This site asks a binder to cover exposed nonpolar side chains while also satisfying the charged and polar groups scattered among them. A tryptophan, a leucine and a methionine offer greasy surface, but glutamines, an aspartate and several lysines and arginines share the same face. The target is an SDR family NAD(P)-dependent oxidoreductase from Actinomycetota.

Target sequence: MEPDGTGLQVWVTGSTDGIGRETAATLVAAGHRVVLHARDQARAEQARAAVPGAAGVLVGDLASLADTRELAAAATEAGLFDVVIHNAGIGGGAPRRSVTGDGLELIFQVNVLAPYLLTALMPAPRRLVYLTSGLEAQGTAALDDLQWVRRPWDGMQAYSDSKLYDVALAFAVARRWQGTLSNAVDPGWIRTKLGGPNATDDLPEGAETQIWLATSDEEAATVTGRYFKRRCELKANPAATDPAVQDGLLAACAELTGVELPA

Starting minibinder, 85 residues: MTRDEYFREYVERKARFLRFQQEYHNDDDDAKLLRLVLRHLKKKDERQKASPELRRLAERVIKDFEDYLAQFGDDDDDDDFDDYN

A model of the two together, with the target as the first chain:
Amino acid sequence: MEPDGTGLQVWVTGSTDGIGRETAATLVAAGHRVVLHARDQARAEQARAAVPGAAGVLVGDLASLADTRELAAAATEAGLFDVVIHNAGIGGGAPRRSVTGDGLELIFQVNVLAPYLLTALMPAPRRLVYLTSGLEAQGTAALDDLQWVRRPWDGMQAYSDSKLYDVALAFAVARRWQGTLSNAVDPGWIRTKLGGPNATDDLPEGAETQIWLATSDEEAATVTGRYFKRRCELKANPAATDPAVQDGLLAACAELTGVELPA
Amino acid sequence: MTRDEYFREYVERKARFLRFQQEYHNDDDDAKLLRLVLRHLKKKDERQKASPELRRLAERVIKDFEDYLAQFGDDDDDDDFDDYN
């Protein structure tokens, strides 16, 4: 352990289970100061038990704009972060379009608007990592229908669009914030060992890229506006690289939240 | 846009996605994603009751997925992207 060289301040959203927990636990074991995030108090209590070395757990439901604003304020009070890893997200399995208490489509609000709002409200860290998915490659930049009111509902497509928007958000922040490295990560698909109920997921492999981008001084990890899988730069959906799509998304998020991304 | 026009665009996007994956993202992990997308394409095709022309387009794209996926091993995938970590 090298305590002087490993003391980054890191916040990982959606860190009570799965890849988010694995990411947080590995960073704690490496000697970093890691703050967790849970959507409610019950999950926060479980996270504290599962990652006992974490510096704290912040609570906020990303399906609520009010909660997301309070979460940003609490995260800012917790300290200046060197790294924020936007890991929280929900899948596209719902058979019907769901609307939150804010009147917004659920997948877009949780996967896109929440990380946008947290990014816009918090002091800029040195590094940002946004979790995306290989399904972003089939996403459509449907900026005129972010809310899925003009298209037949399709949960997989809504999820894929939202992950494309996460890549576009990462690239937009990279363009706007010269003092911050901002990158997108596809964590890959967690392999399940054959062998029935005792098979284990390969969570360390799914967490490795965001950890590397968060902590490494390697030249390949100190880039910005890039898309990664398994520590390798890959080709993102071309729509995410289009500045008009990036700027249109930022404008739409600013309109929906009333908060512009700082210059 | 009519429902048939929307379905045609949907099918054409899946064809472009397959080609993008073949060219840029072609490992076993990417094959799992393609199988998920193919399963959803098949379900949507079965429910659409499209014109004969549009059904032939969808069937051709489905076959293109199946032909490409045949070169990978058996999958054990579920709908298992983590929800809200």

Every structure and every judgment about binding here comes from computation, with no experiment behind it.

In the starting model, the binder's first helix runs from target R151 and P152 past A137 and Q138 to K235. Its second helix covers target L135, M156 and W189, aspartates near the start of that helix pair with target K229, and an acidic tail follows. Each variant is made from the template, meaning the best design so far, and is compared with it.

## Variant 1: D29F

D29F, at the start of the second helix, ranks about level with the template and is not kept. The aspartate forms a salt bridge with target K229 and a hydrogen bond to the backbone of target W189, whereas phenylalanine only grazes that lysine. The binder shifts, its D27 and D30 lose their salt bridges too, and its R13 gains a hydrogen bond to target Q157. The acidic cluster therefore seems less essential than it looks, though the new contact may compensate.

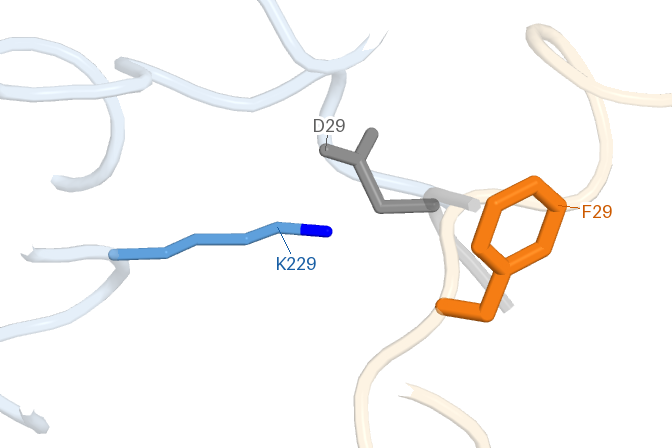
D29F near target K229, with the old side chain in gray, the new one in orange and the target in blue. Dashes in these pictures mark polar contacts in a single prediction; the text counts only contacts that most of the models share.

## Variant 2: D30Y and L33Y

Together, D30Y and L33Y rank far worse, and the template stays. In the template, binder D30 pairs with target K229, and binder L33 nestles against target G134, L135 and W189. The variant cannot be placed reliably, so its contacts are unknown. A tyrosine may be too bulky for the leucine's niche, but either replacement could be responsible.

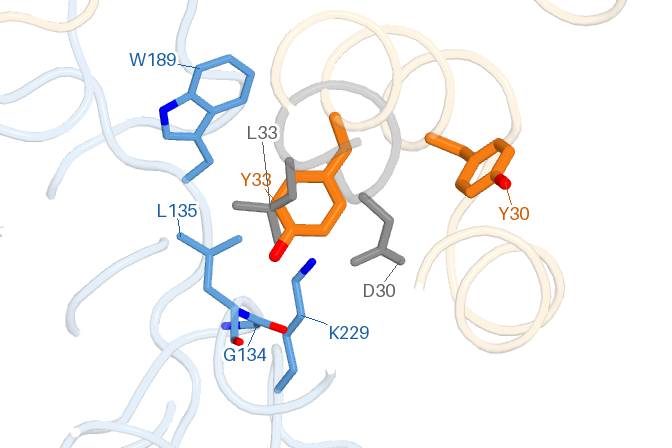
L33Y and D30Y with target G134, L135, W189 and K229.

## Variant 3: R13Y and H40V

The pair R13Y and H40V ranks far lower and is discarded. Binder R13, in the first helix, had a hydrogen bond to target T140, while binder H40, in the second, lay against target M156. No trustworthy arrangement emerges for the variant. Losing arginine's flexible reach could matter, as could putting a short, branched valine in a helix, and the two effects cannot be separated.

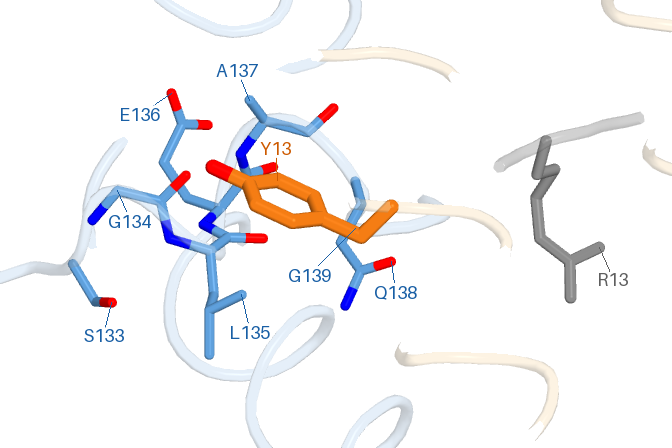
R13Y, laid onto the earlier pose, beside the target stretch from S133 to G139.

## Variant 4: L33E and N85Q

With L33E and N85Q the ranking is essentially unchanged, so neither is adopted. Glutamate keeps the leucine's contacts with target G134, L135 and W189 and adds a hydrogen bond to the G134 backbone. However, both it and binder D30 now sit near the like charge of target D186. At the binder's C terminus, glutamine makes only glancing contacts, as asparagine did. The new bond and the repulsion may offset each other, with glutamate's methylene groups standing in for part of the leucine.

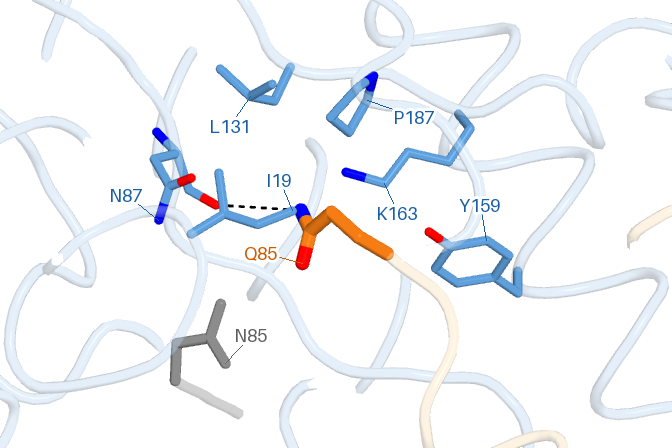
N85Q among target I19, N87, L131, Y159, K163 and P187.

## Variant 5: F81M and D83W

In the tail, F81M with D83W ranks about the same, leaving the template as it is. Binder F81 rested on target L135 and Y159, and methionine finds no lasting partner. Tryptophan, replacing an aspartate that had none either, takes over those target residues and reaches W189 as the pose shifts. This looks like one aromatic ring substituting for another on the same patch.

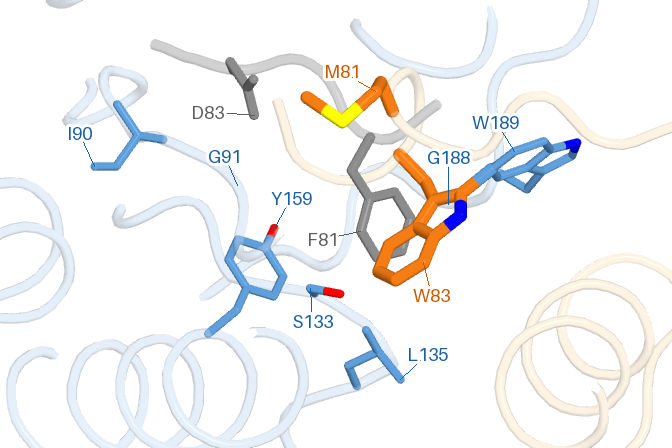
F81M and D83W with target residues including L135, Y159 and W189.

## Variant 6: D80L

Another tail replacement, D80L, ranks neither higher nor lower and is not retained. The aspartate only brushes target W189, while leucine settles against target W189, R191 and G195. Binder D29 meanwhile loses touch with target G188. Added nonpolar contact need not improve predicted binding, perhaps because holding a flexible tail in place has its own cost.

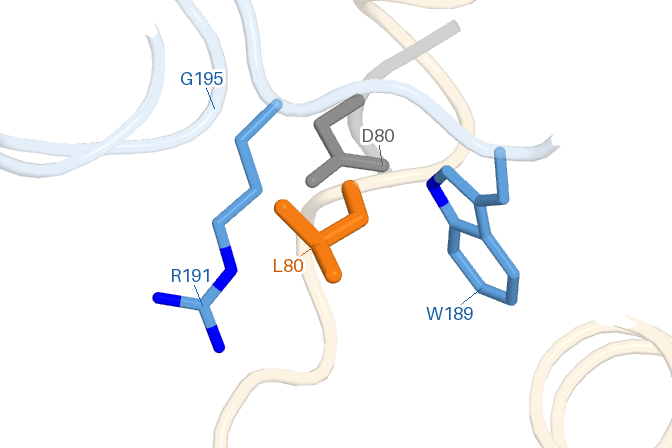
D80L beside target W189, R191 and G195.

## Variant 7: Y6V

Y6V, early in the first helix, ranks far worse and is dropped. Tyrosine lies against target R151 and P152, but valine hardly reaches the proline and misses the arginine. A new hydrogen bond from binder R13 to target Q157 does not rescue it. Arginine and proline both make good partners for a flat aromatic face, and this single replacement suggests that the ring anchors its end of the helix.

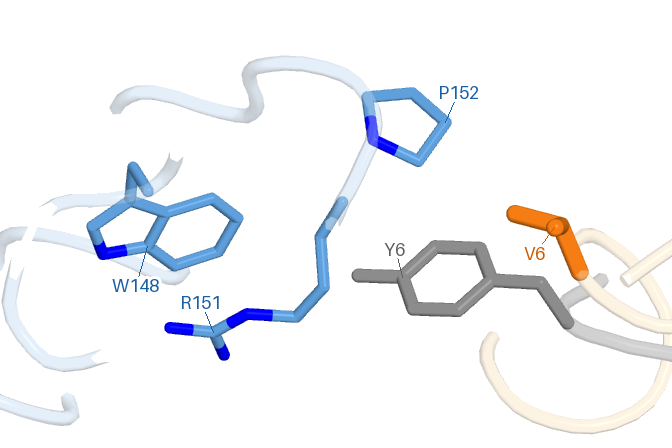
Y6V with target W148, R151 and P152.

## Variant 8: K14F and N85D

Combining K14F with N85D gives a much lower rank, so both are left behind. Binder K14, in the first helix, donates hydrogen bonds to target Q138 and Q157. Phenylalanine cannot do that and merely skims them. The binder shifts, and its terminal residue gives up a faint contact with target I19 and N87. The lost lysine bonds are the likelier cause, although this pair does not isolate them.

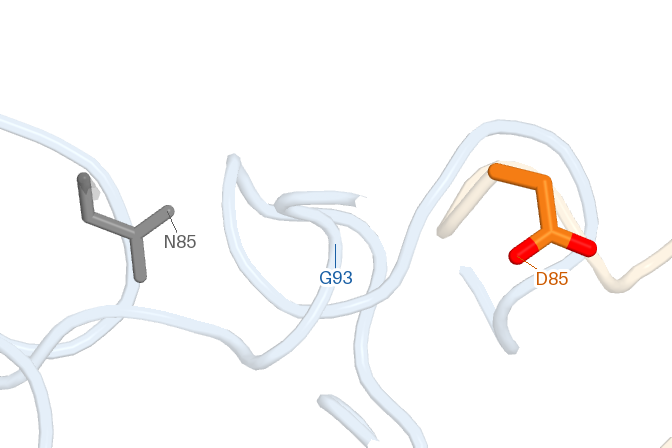
N85D near target G93, with the old binder laid onto the new pose.

## Variant 9: H40Q

H40Q ranks better and becomes the template. Histidine at this second-helix position touches target M156. Glutamine preserves that contact and adds a hydrogen bond to target D154. With no other contact changing, the gain plausibly comes from an amide that can donate to the carboxylate while the rest of the side chain stays against the methionine.

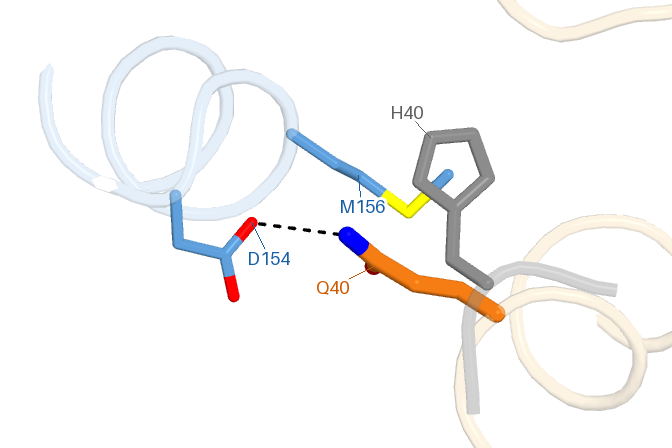
H40Q with target D154 and M156.

## Variant 10: H25Q and K32N

H25Q plus K32N ranks far below the new template and is set aside. Binder H25, in the loop between the helices, leans on target L234 and hydrogen bonds to the backbone of target K235. Binder K32 lies along target W189, close to the positive charge of target R191. Removing that repulsion might sound helpful, but asparagine also lacks lysine's long hydrocarbon stem. The variant has no dependable pose, so the cause remains open.

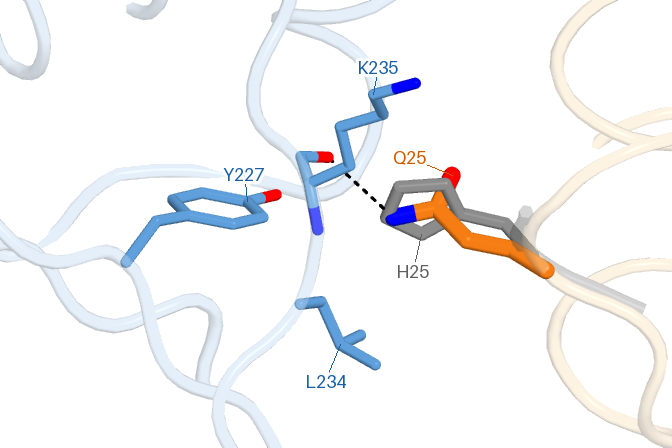
H25Q beside target Y227, L234 and K235.

## Variant 11: F17T and Q40N

The variant carrying F17T and Q40N ranks higher, and both replacements go forward. In the first helix, phenylalanine covered target A137 and Q138, whereas threonine touches only Q138. Asparagine keeps the hydrogen bond to target D154 and the contact with M156, using a shorter side chain.

Elsewhere, binder R13 settles against target T140, binder F20 reaches target N237, and binder D29 gains a salt bridge with target R230. Smaller side chains may let the helices seat more closely, but this variant alone cannot divide the credit.

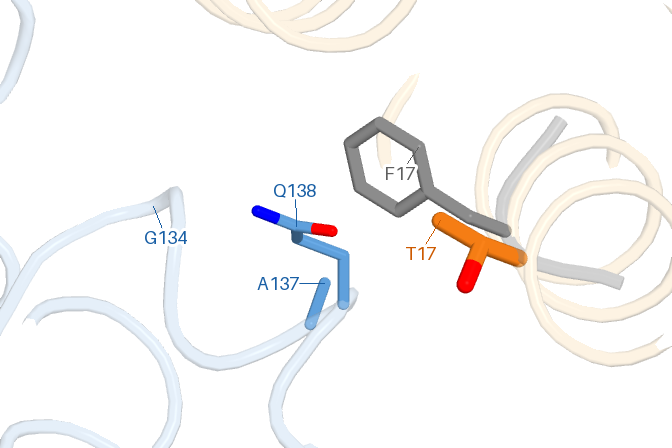
F17T with target G134, A137 and Q138.

## Variant 12: N40R

N40R ranks worse, so asparagine stays. Arginine still touches target M156 and turns the hydrogen bond with target D154 into a salt bridge. Those contacts do not explain the decline. One possibility is that confining and partly desolvating a long, charged side chain costs more than the ion pair returns.

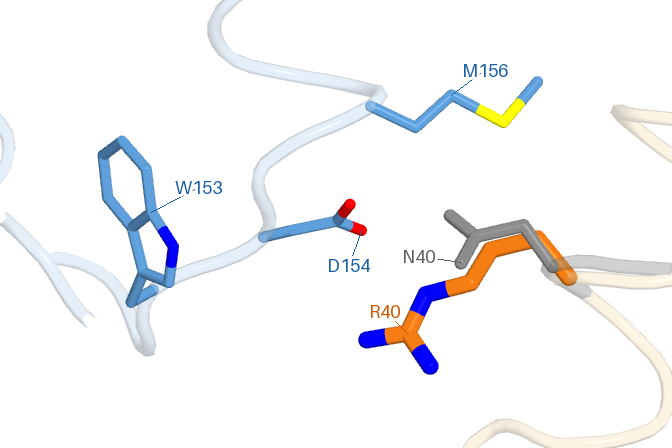
N40R near target W153, D154 and M156.

## Variant 13: Q21M and N85Q

Q21M together with N85Q ranks better, making this the next template. In the first helix, binder Q21 scarcely met target A137, while methionine makes a nonpolar contact with the alanine that F17 used to cover. The terminal residue, which in the preceding template lay against target I19 and P187, now hydrogen bonds through its own backbone to target Y159.

More of the tail engages as well: binder F81 meets target G92, binder D83 pairs with target K193, and binder Y84 hydrogen bonds to target S133. N85Q brought no gain alongside L33E, but that was a different background, so either replacement may contribute here.

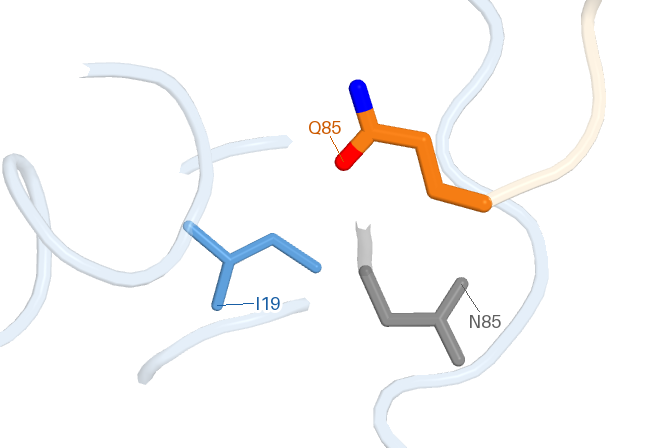
N85Q near target I19, with the old binder laid onto the new pose.

## Variant 14: Y24W and K32Y

Introducing Y24W and K32Y lowers the rank, and neither is kept. Tryptophan rests on target K235 just as tyrosine did. At binder position 32, however, tyrosine loses the lysine's contact with target W189 and finds no stable alternative. The pose moves, and binder L33 and D79 also come away from that tryptophan. Uncovering it is a reasonable explanation, though either replacement could drive the movement.

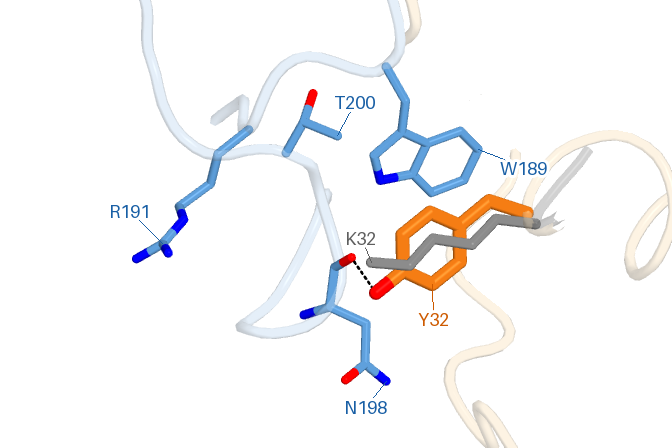
K32Y with target W189, R191, N198 and T200.

## Variant 15: Y6W

On its own, Y6W ranks on a par with the template, which keeps its tyrosine. The indole lies against target R151 and P152 as the phenol does, and the loss of the salt bridge between binder D83 and target K193 has no evident cost. Taken with Y6V, this suggests that the position needs a broad ring and accepts either of these.

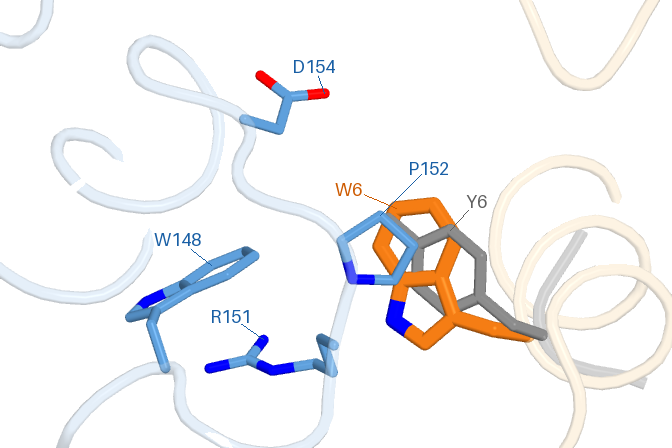
Y6W with target W148, R151, P152 and D154.

## Variant 16: Y6W and T17F

When Y6W is paired with T17F, the design ranks worse and is not adopted. Tryptophan again covers target R151 and P152. The restored phenylalanine regains target A137, but binder M21 loses it. Since Y6W alone is neutral, T17F is the probable cause, perhaps because two large side chains compete for one small alanine surface.

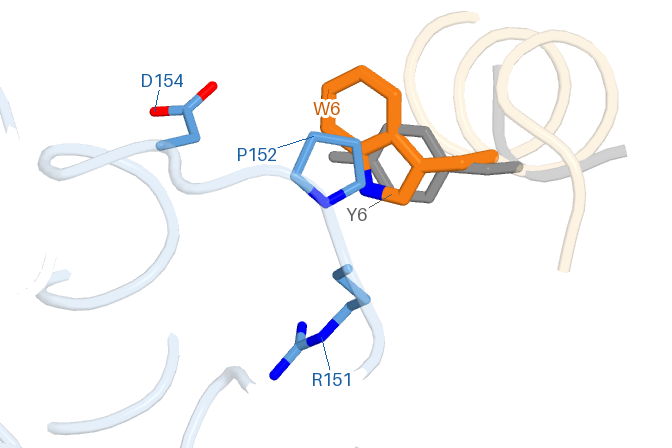
Y6W, in the variant that also carries T17F, beside target R151, P152 and D154.

## Variant 17: Y6W and N40Q

Y6W combined with N40Q ranks lower, leaving the template unchanged. Glutamine still touches target M156 but here makes no hydrogen bond to D154, and tryptophan holds target P152 while losing R151. Binder V37 also parts from target Q138. The comparison with Y6W alone points to N40Q. Glutamine did make that hydrogen bond in an earlier template, so the preferred length of the amide side chain probably depends on how the rest of the binder sits.

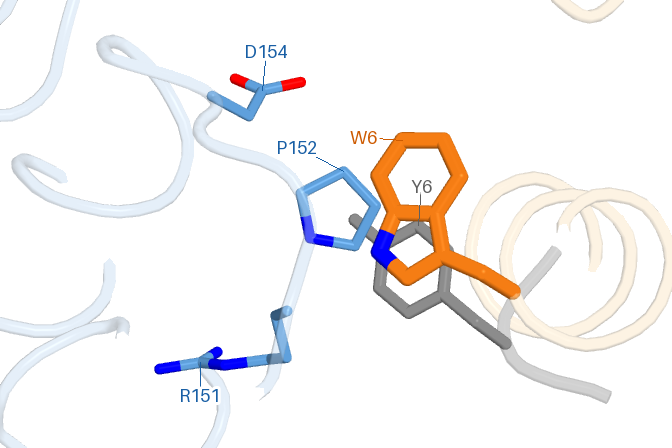
Y6W, in the variant that also carries N40Q, beside target R151, P152 and D154.

## The resulting design

The best design is variant 13, which carries F17T, Q21M, H40N and N85Q relative to the start. It ranks far better than the starting design, and its interface is predicted with confidence.

Final sequence: MTRDEYFREYVERKARTLRFMQEYHNDDDDAKLLRLVLRNLKKKDERQKASPELRRLAERVIKDFEDYLAQFGDDDDDDDFDDYQ

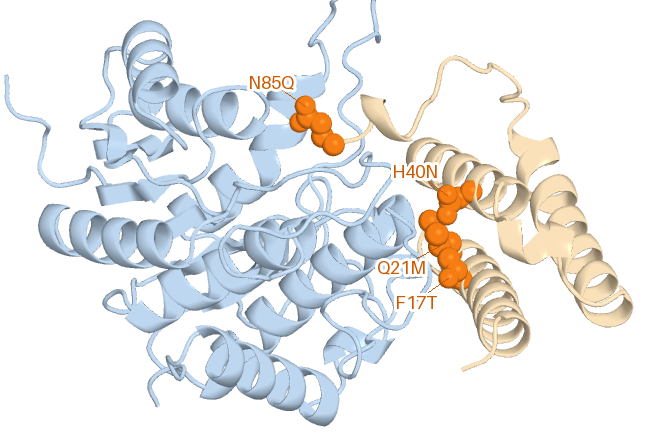
The whole final complex, with the target in pale blue, the binder in pale orange and the side chains that differ from the start as orange spheres.

## What this target wants

Along the binder's first helix, the predictions favor an aromatic ring at position 6 against target R151 and P152. They also favor a small residue at 17, paired with methionine at 21 to cover target A137. Hydrogen bond donors at binder positions 13 and 14, facing target T140, Q138 and Q157, look worth preserving, as does binder H25 against the target K235 backbone, although these were only changed in pairs.

On the second helix, the preferred residue at 40 is a compact, neutral amide that bonds to target D154 while touching M156. The models keep target W189 covered with the aliphatic parts of binder K32 and L33. Binder aspartates 27, 29 and 30 complement target K229, though those salt bridges can be lost without a drop in rank. In the tail, aromatic rings cover target L135 and Y159, with some freedom in where they come from.

The things to avoid are a small side chain such as valine at binder position 6, arginine at 40, and a bulky ring at 17 next to M21. Aromatic replacements at 13, 14, 32 and 33 are also suspect, since each appears in a pair that ranks lower. An extra salt bridge or nonpolar contact does not by itself mean better predicted binding at this site.